The target is the acyl carrier protein of Candidatus Mesenet, one of a family of small proteins that carry growing acyl chains during fatty acid synthesis. The site is largely helical, with exposed nonpolar side chains among many acidic ones.

Target sequence: MAELDAMNESIESRVKEIISNQFKKDINQLSASSTFNDLGADSLDTVEVIMAVEDAFGISISDDDAQKMQNLGDIVKYIEHKSN

The starting design is a helical minibinder of 93 residues: SARGLARRAVREVEEEEEEIPDDVEEARRELREVSKLLSMRRQLKLGRFVHKKVRKGELEKAERAIRAVRRAVELAGEVSEETVEKILEEVAQ

Binder helix 2 faces the target around D42, L44, D45 and E48, while helix 3 lies across target V47 and M51 and reaches E54, D55, D63 and D64. All structures and binding outcomes here come from computation, not measurement. Each mutant is made from and compared with the reference, the best design so far.

## T83→I

Binder T83, in helix 5, has no lasting contact with the target. The predicted verdict on T83→I is that binding holds about steady. Isoleucine finds no partner either, although binder E81 now lies near the similarly charged target D63. The starting design remains the reference.

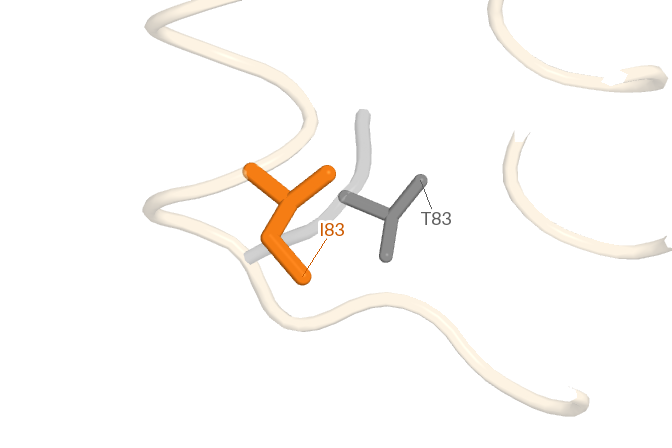
T83→I, with the old side chain gray and the new one orange; target residues, blue in close-ups, are too distant to appear here. Only one of the repeated predictions is pictured each time, with dashes for its possible hydrogen bonds; some don't hold up in repeat predictions, and the text doesn't count them.

## G4→R

Binder G4 sits in helix 1, out of regular contact with the target. If G4→R is tested, it should come out about level with the reference. The arginine forms no persistent interaction, suggesting that positive charge adds little without an acidic partner in reach. It is not kept.

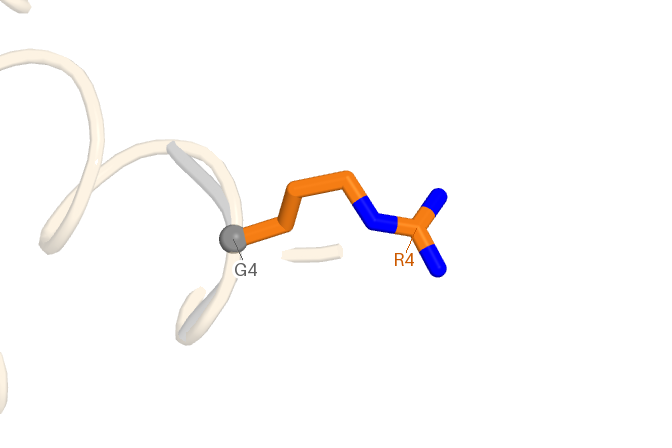
G4→R, with the old binder overlaid on the new pose and no target residue near enough to draw.

## L31→M

In helix 2, binder L31 rests against target L44. The complex bearing L31→M is predicted to be about as tight as the reference. Methionine meets the same residue, so either nonpolar side chain apparently serves. Leucine stays.

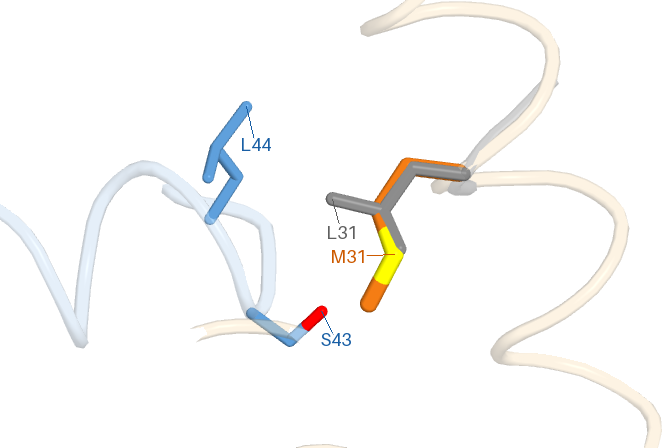
L31→M beside target S43 and L44, with the old binder overlaid on the new pose.

## S35→D/R48→Q/R55→Y

Binder S35, in helix 2, only grazes target L44. In helix 3, R48 forms salt bridges with target E54 and D63 and a hydrogen bond to the I61 backbone, while R55 pairs with target D55. The modelled interaction of this mutant loses strength against the reference, and it is set aside.

No reliable bound arrangement emerges. Removing arginines and adding a carboxylate plausibly suits an acidic surface poorly, but the three effects cannot be separated.

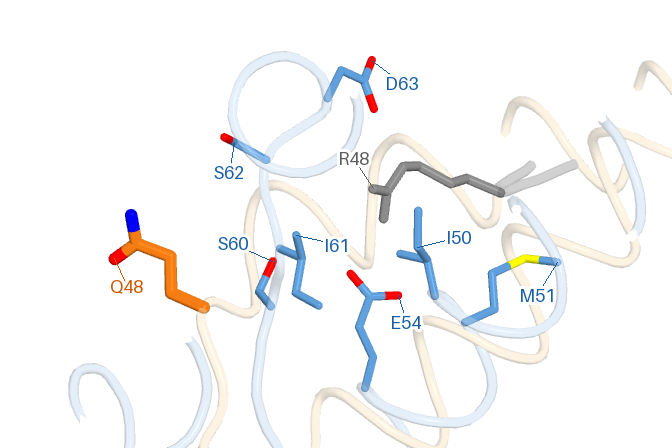
R48→Q, with the mutant overlaid on the earlier pose, among target I50, M51, E54, S60, I61, S62 and D63.

## R32→M/M40→Y/R55→Y

Binder R32, in helix 2, bridges to target D42, D45 and E48 and touches L44. In helix 3, M40 meets target T46 and R55 pairs with target D55. With these substitutions, the computed association seems to deteriorate, so the reference stands.

The mutant cannot be placed with confidence. Lost salt bridges are a reasonable explanation, though R55→Y, shared with the previous mutant, has not been isolated as the cause.

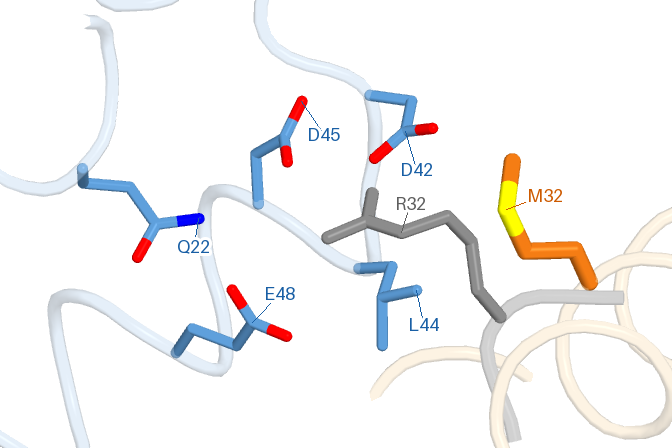
R32→M with target Q22, D42, L44, D45 and E48.

## R28→F

Binder R28, in helix 2, makes a salt bridge with target E48. With R28→F, the binder is expected to bind about as tightly as before. The ring lies against target L44, and this nonpolar contact may offset the lost ion pair. Arginine is retained.

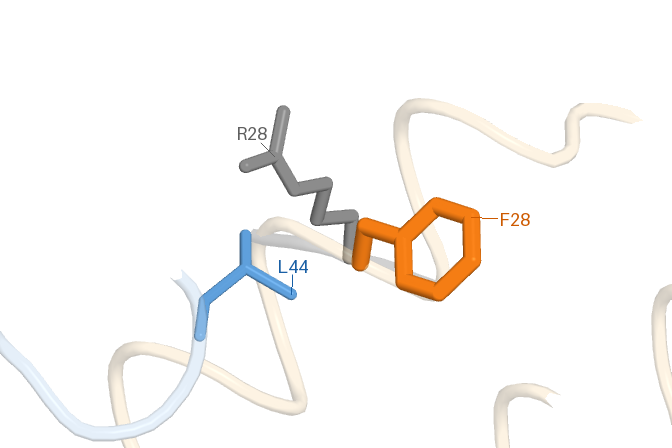
R28→F beside target L44, with the old binder overlaid on the new pose.

## S35→F

The small, polar S35 of binder helix 2 makes only glancing contact with target L44. The predicted verdict on S35→F is a large improvement in binding.

Phenylalanine covers target S43, L44 and V47, while binder M40 loses contact with target T46. The ring probably buries a nonpolar patch that serine is too small to cover. This mutant becomes the reference.

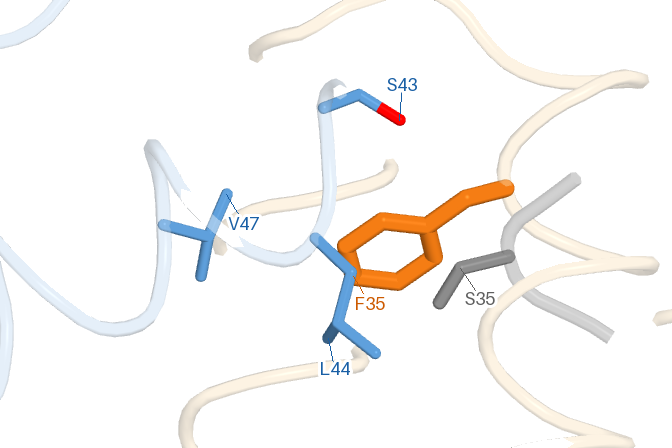
S35→F with target S43, L44 and V47.

## M40→F

In the new reference, M40 of binder helix 3 lies against target A66 and Q67. If tested, M40→F should finish roughly level with that design. The ring takes over the same contacts, and binder R41 loses a hydrogen bond to target Q67. An aromatic side chain alone seems to offer no net benefit here, and it is not adopted.

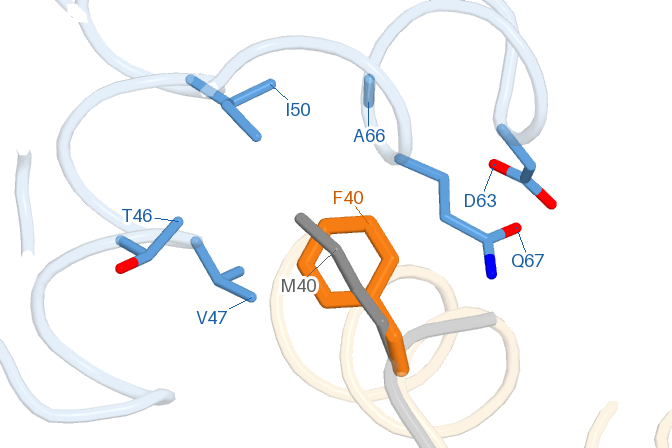
M40→F among target T46, V47, I50, D63, A66 and Q67.

## H51→R

Binder H51, in helix 3, touches target M51 and hydrogen-bonds to D55. The complex bearing H51→R is predicted to be tighter than the reference.

Arginine keeps the contact with target M51, adds a hydrogen bond to its backbone and forms salt bridges with E54 and D55. A long side chain with a charged tip probably suits this junction of nonpolar and acidic surface better than the mostly neutral histidine. H51→R joins S35→F in the reference.

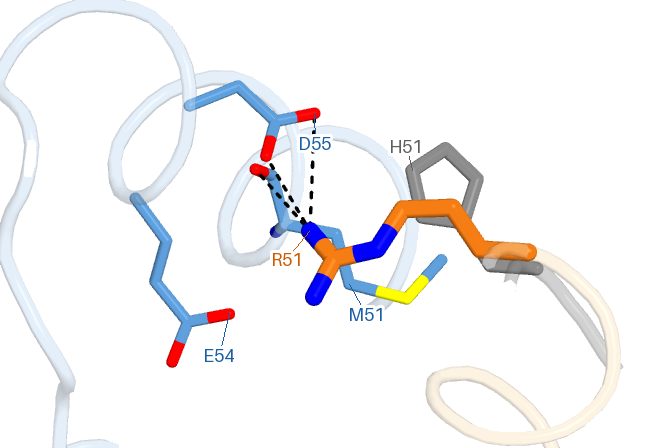
H51→R with target M51, E54 and D55.

## L44→R

The binder's own L44, in helix 3, sits against target V47, I50 and D63. The modelled interaction of the L44→R mutant roughly keeps the strength of the reference.

Arginine touches target V47 and A66, bridges to E54 and D63, and hydrogen-bonds to the backbone of I61 and S62. Binder R41 also gains a bridge to target D63. However, binder R48 loses its links to target I61 and D63, and binder R51 its backbone hydrogen bond. The new arginine may largely be taking over a neighbour's partners. The reference is unchanged.

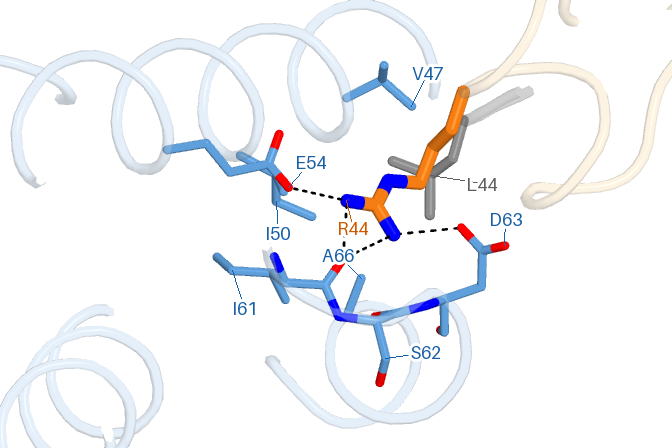
Binder L44→R among target V47, I50, E54, I61, S62, D63 and A66.

## V54→K

Binder V54 belongs to helix 3 but has no stable partner on the target. With V54→K, the computed association seems to hold. Lysine likewise goes unpaired, which may explain the lack of benefit, and binder R51 loses its hydrogen bond to the target M51 backbone. Valine stays.

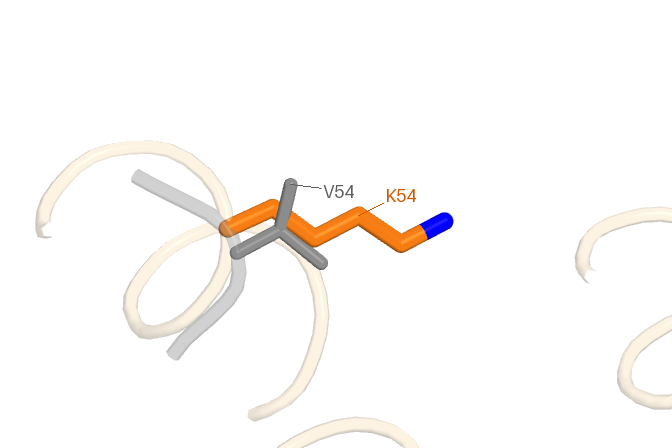
V54→K, with no target residue close enough to show.

## M40→F/R42→A/L44→R

All three positions lie in binder helix 3. M40 touches target A66 and Q67, R42 has no lasting contact, and L44 meets target V47, I50 and D63. With these substitutions, the binder is expected to bind more tightly, and all three enter the reference.

Binder F40 lies against target D63, A66 and Q67. R44 touches target V47, bridges to E54 and D63, and hydrogen-bonds to the I61 backbone. Binder A42 remains unengaged, while R48 and R51 lose their hydrogen bonds to the target backbone. Neither M40→F nor L44→R helps singly in the earlier mutants, and R42→A is untested alone. The substitutions may cooperate, but the contacts do not settle the source of the gain.

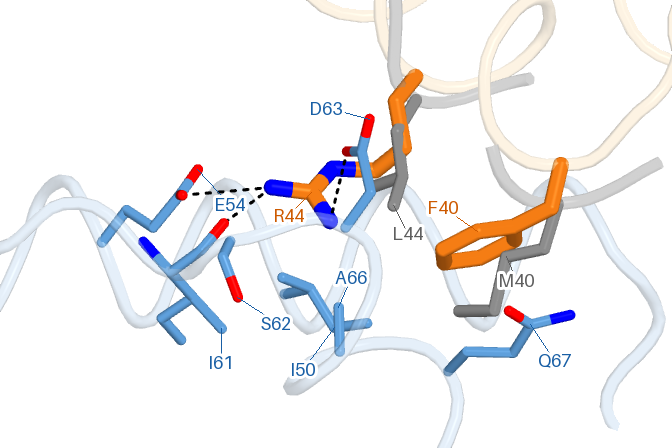
Binder L44→R and M40→F with target I50, E54, I61, S62, D63, A66 and Q67.

## R41→G

Binder R41, in helix 3, leans on target D63 and forms a salt bridge with D64. The predicted verdict on R41→G is essentially steady binding. Glycine merely brushes target D63, so the lost bridge seems to contribute little, as is common for ion pairs exposed to water. The reference keeps R41.

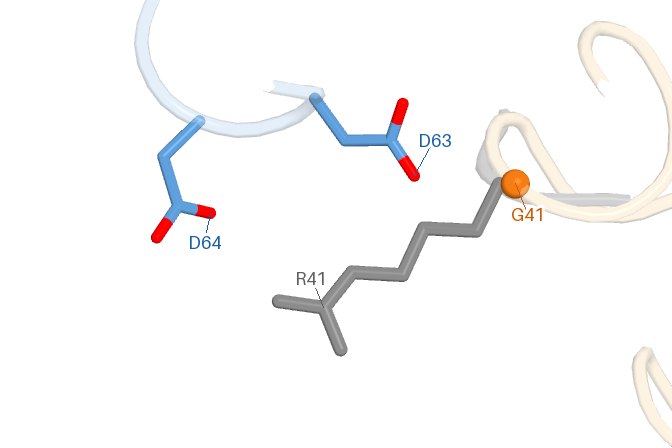
R41→G beside target D63 and D64.

## R28→G/L31→E/R41→K

In binder helix 2, R28 and L31 both touch target L44, and R28 now bridges to target D45 and E48. In helix 3, R41 contacts target D63 and D64. If this mutant is tested, it should come out far behind the reference, and it is not carried forward.

Its position on the target is uncertain. Since R28 and R41 can each be replaced without evident cost, suspicion falls on glutamate facing a leucine amid acids, or on glycine weakening helix 2. Neither explanation is isolated.

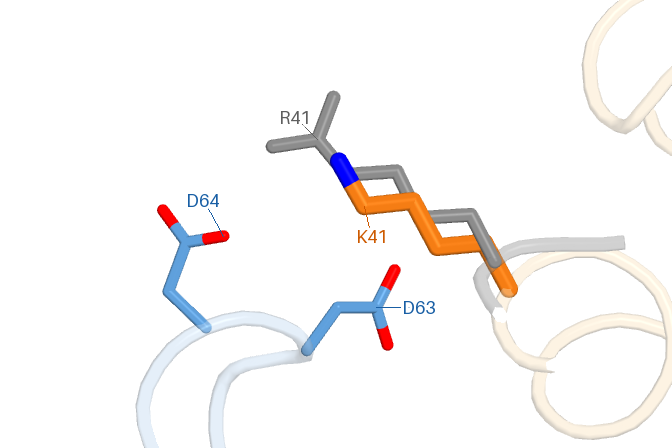
R41→K beside target D63 and D64.

## R28→K/F40→Y/R44→E

Binder R28, in helix 2, engages target L44, D45 and E48. In helix 3, F40 covers target D63, A66 and Q67, while R44 meets target V47 and the I61 backbone and pairs with E54 and D63. The mutant complex is predicted to be much looser, so the reference stands.

No dependable structure of the complex results. Charge reversal at binder position 44 could turn attraction into repulsion, although the two milder substitutions may contribute.

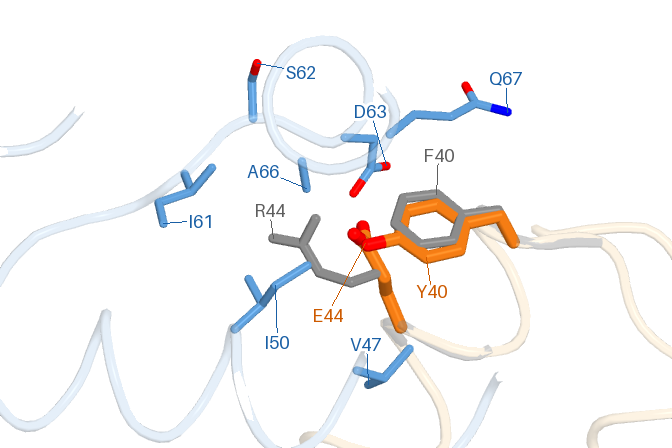
R44→E and F40→Y, with the mutant overlaid on the earlier pose, among target V47, I50, I61, S62, D63, A66 and Q67.

## F35→W/R55→H/E81→Q

Binder F35, in helix 2, covers target S43, L44 and V47. R55, in helix 3, pairs with target D55, and E81, in helix 5, lies near the like charge of target D63. The modelled interaction of this mutant loses a great deal of strength against the reference, and it is discarded.

Tryptophan keeps the ring's contacts and adds a hydrogen bond to target S43, while binder H55 and Q81 have no lasting partners. The missing salt bridge or the bulkier ring may outweigh any relief of repulsion, but the contacts do not explain so large a loss.

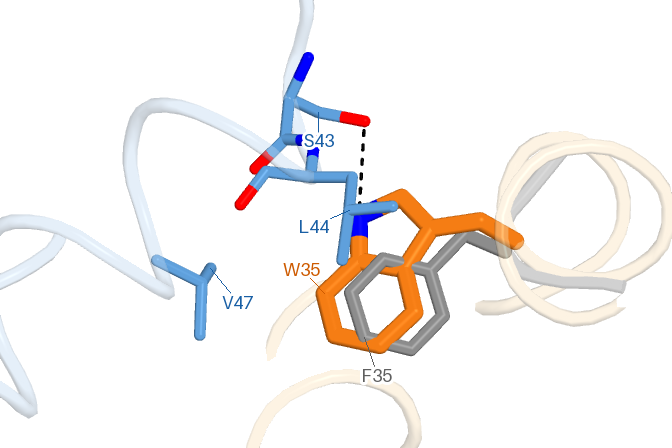
F35→W with target S43, L44 and V47.

## A6→Y/E58→N/A76→G

Binder A6 in helix 1, E58 in a loop and A76 in helix 4 all lack sustained target contact. With these substitutions, the computed association seems to hold. The replacements are equally unengaged, probably why they matter little, and none is kept.

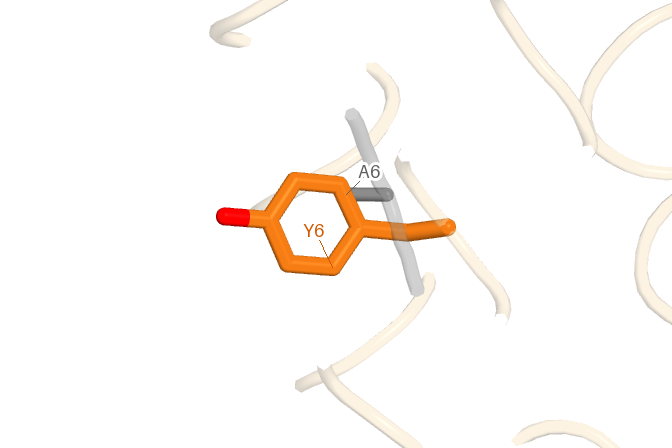
A6→Y, with no target residue near enough to draw.

## What the target favours

The best design carries S35→F/M40→F/R42→A/L44→R/H51→R. It is predicted to bind far better than the starting design, with a confidently modelled interface.

Final sequence: SARGLARRAVREVEEEEEEIPDDVEEARRELREVFKLLSFRAQRKLGRFVRKKVRKGELEKAERAIRAVRRAVELAGEVSEETVEKILEEVAQ

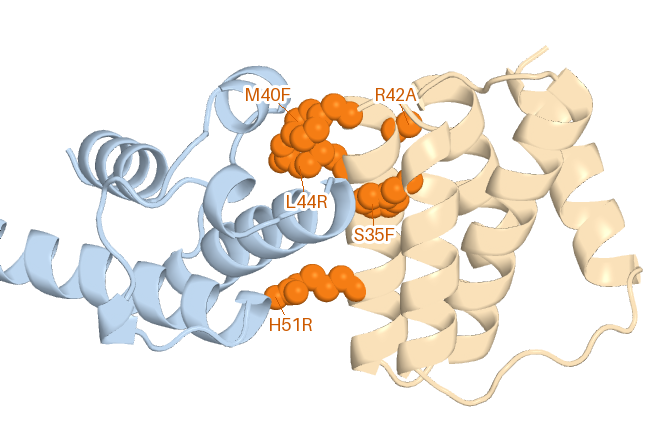
The final complex, with the target pale blue, the binder pale orange and side chains that differ from the start as orange spheres.

The predictions favour nonpolar cover for target L44 and V47, flanked by positive charges that reach specific acids. On binder helix 2, phenylalanine at 35 gives the clearest gain, and leucine or methionine serves at 31. Binder R28 and R32 meet the target's D42, D45 and E48 cluster, although position 28 also accepts phenylalanine.

On helix 3, the predictions favour arginine at 51, within a row of arginines at 44, 48, 51 and 55 facing target E54, D55 and D63. Binder F40, A42 and R44 show a benefit only as a set, and the salt bridge from position 41 appears dispensable.

Substitutions away from the interface bring no predicted gain, even when they add positive charge. The warnings come only from combined substitutions, but they argue against acidic side chains at binder positions 31, 35 and 44, against assuming that a ring larger than phenylalanine helps at 35, and against giving up the arginines at 32, 48 and 55.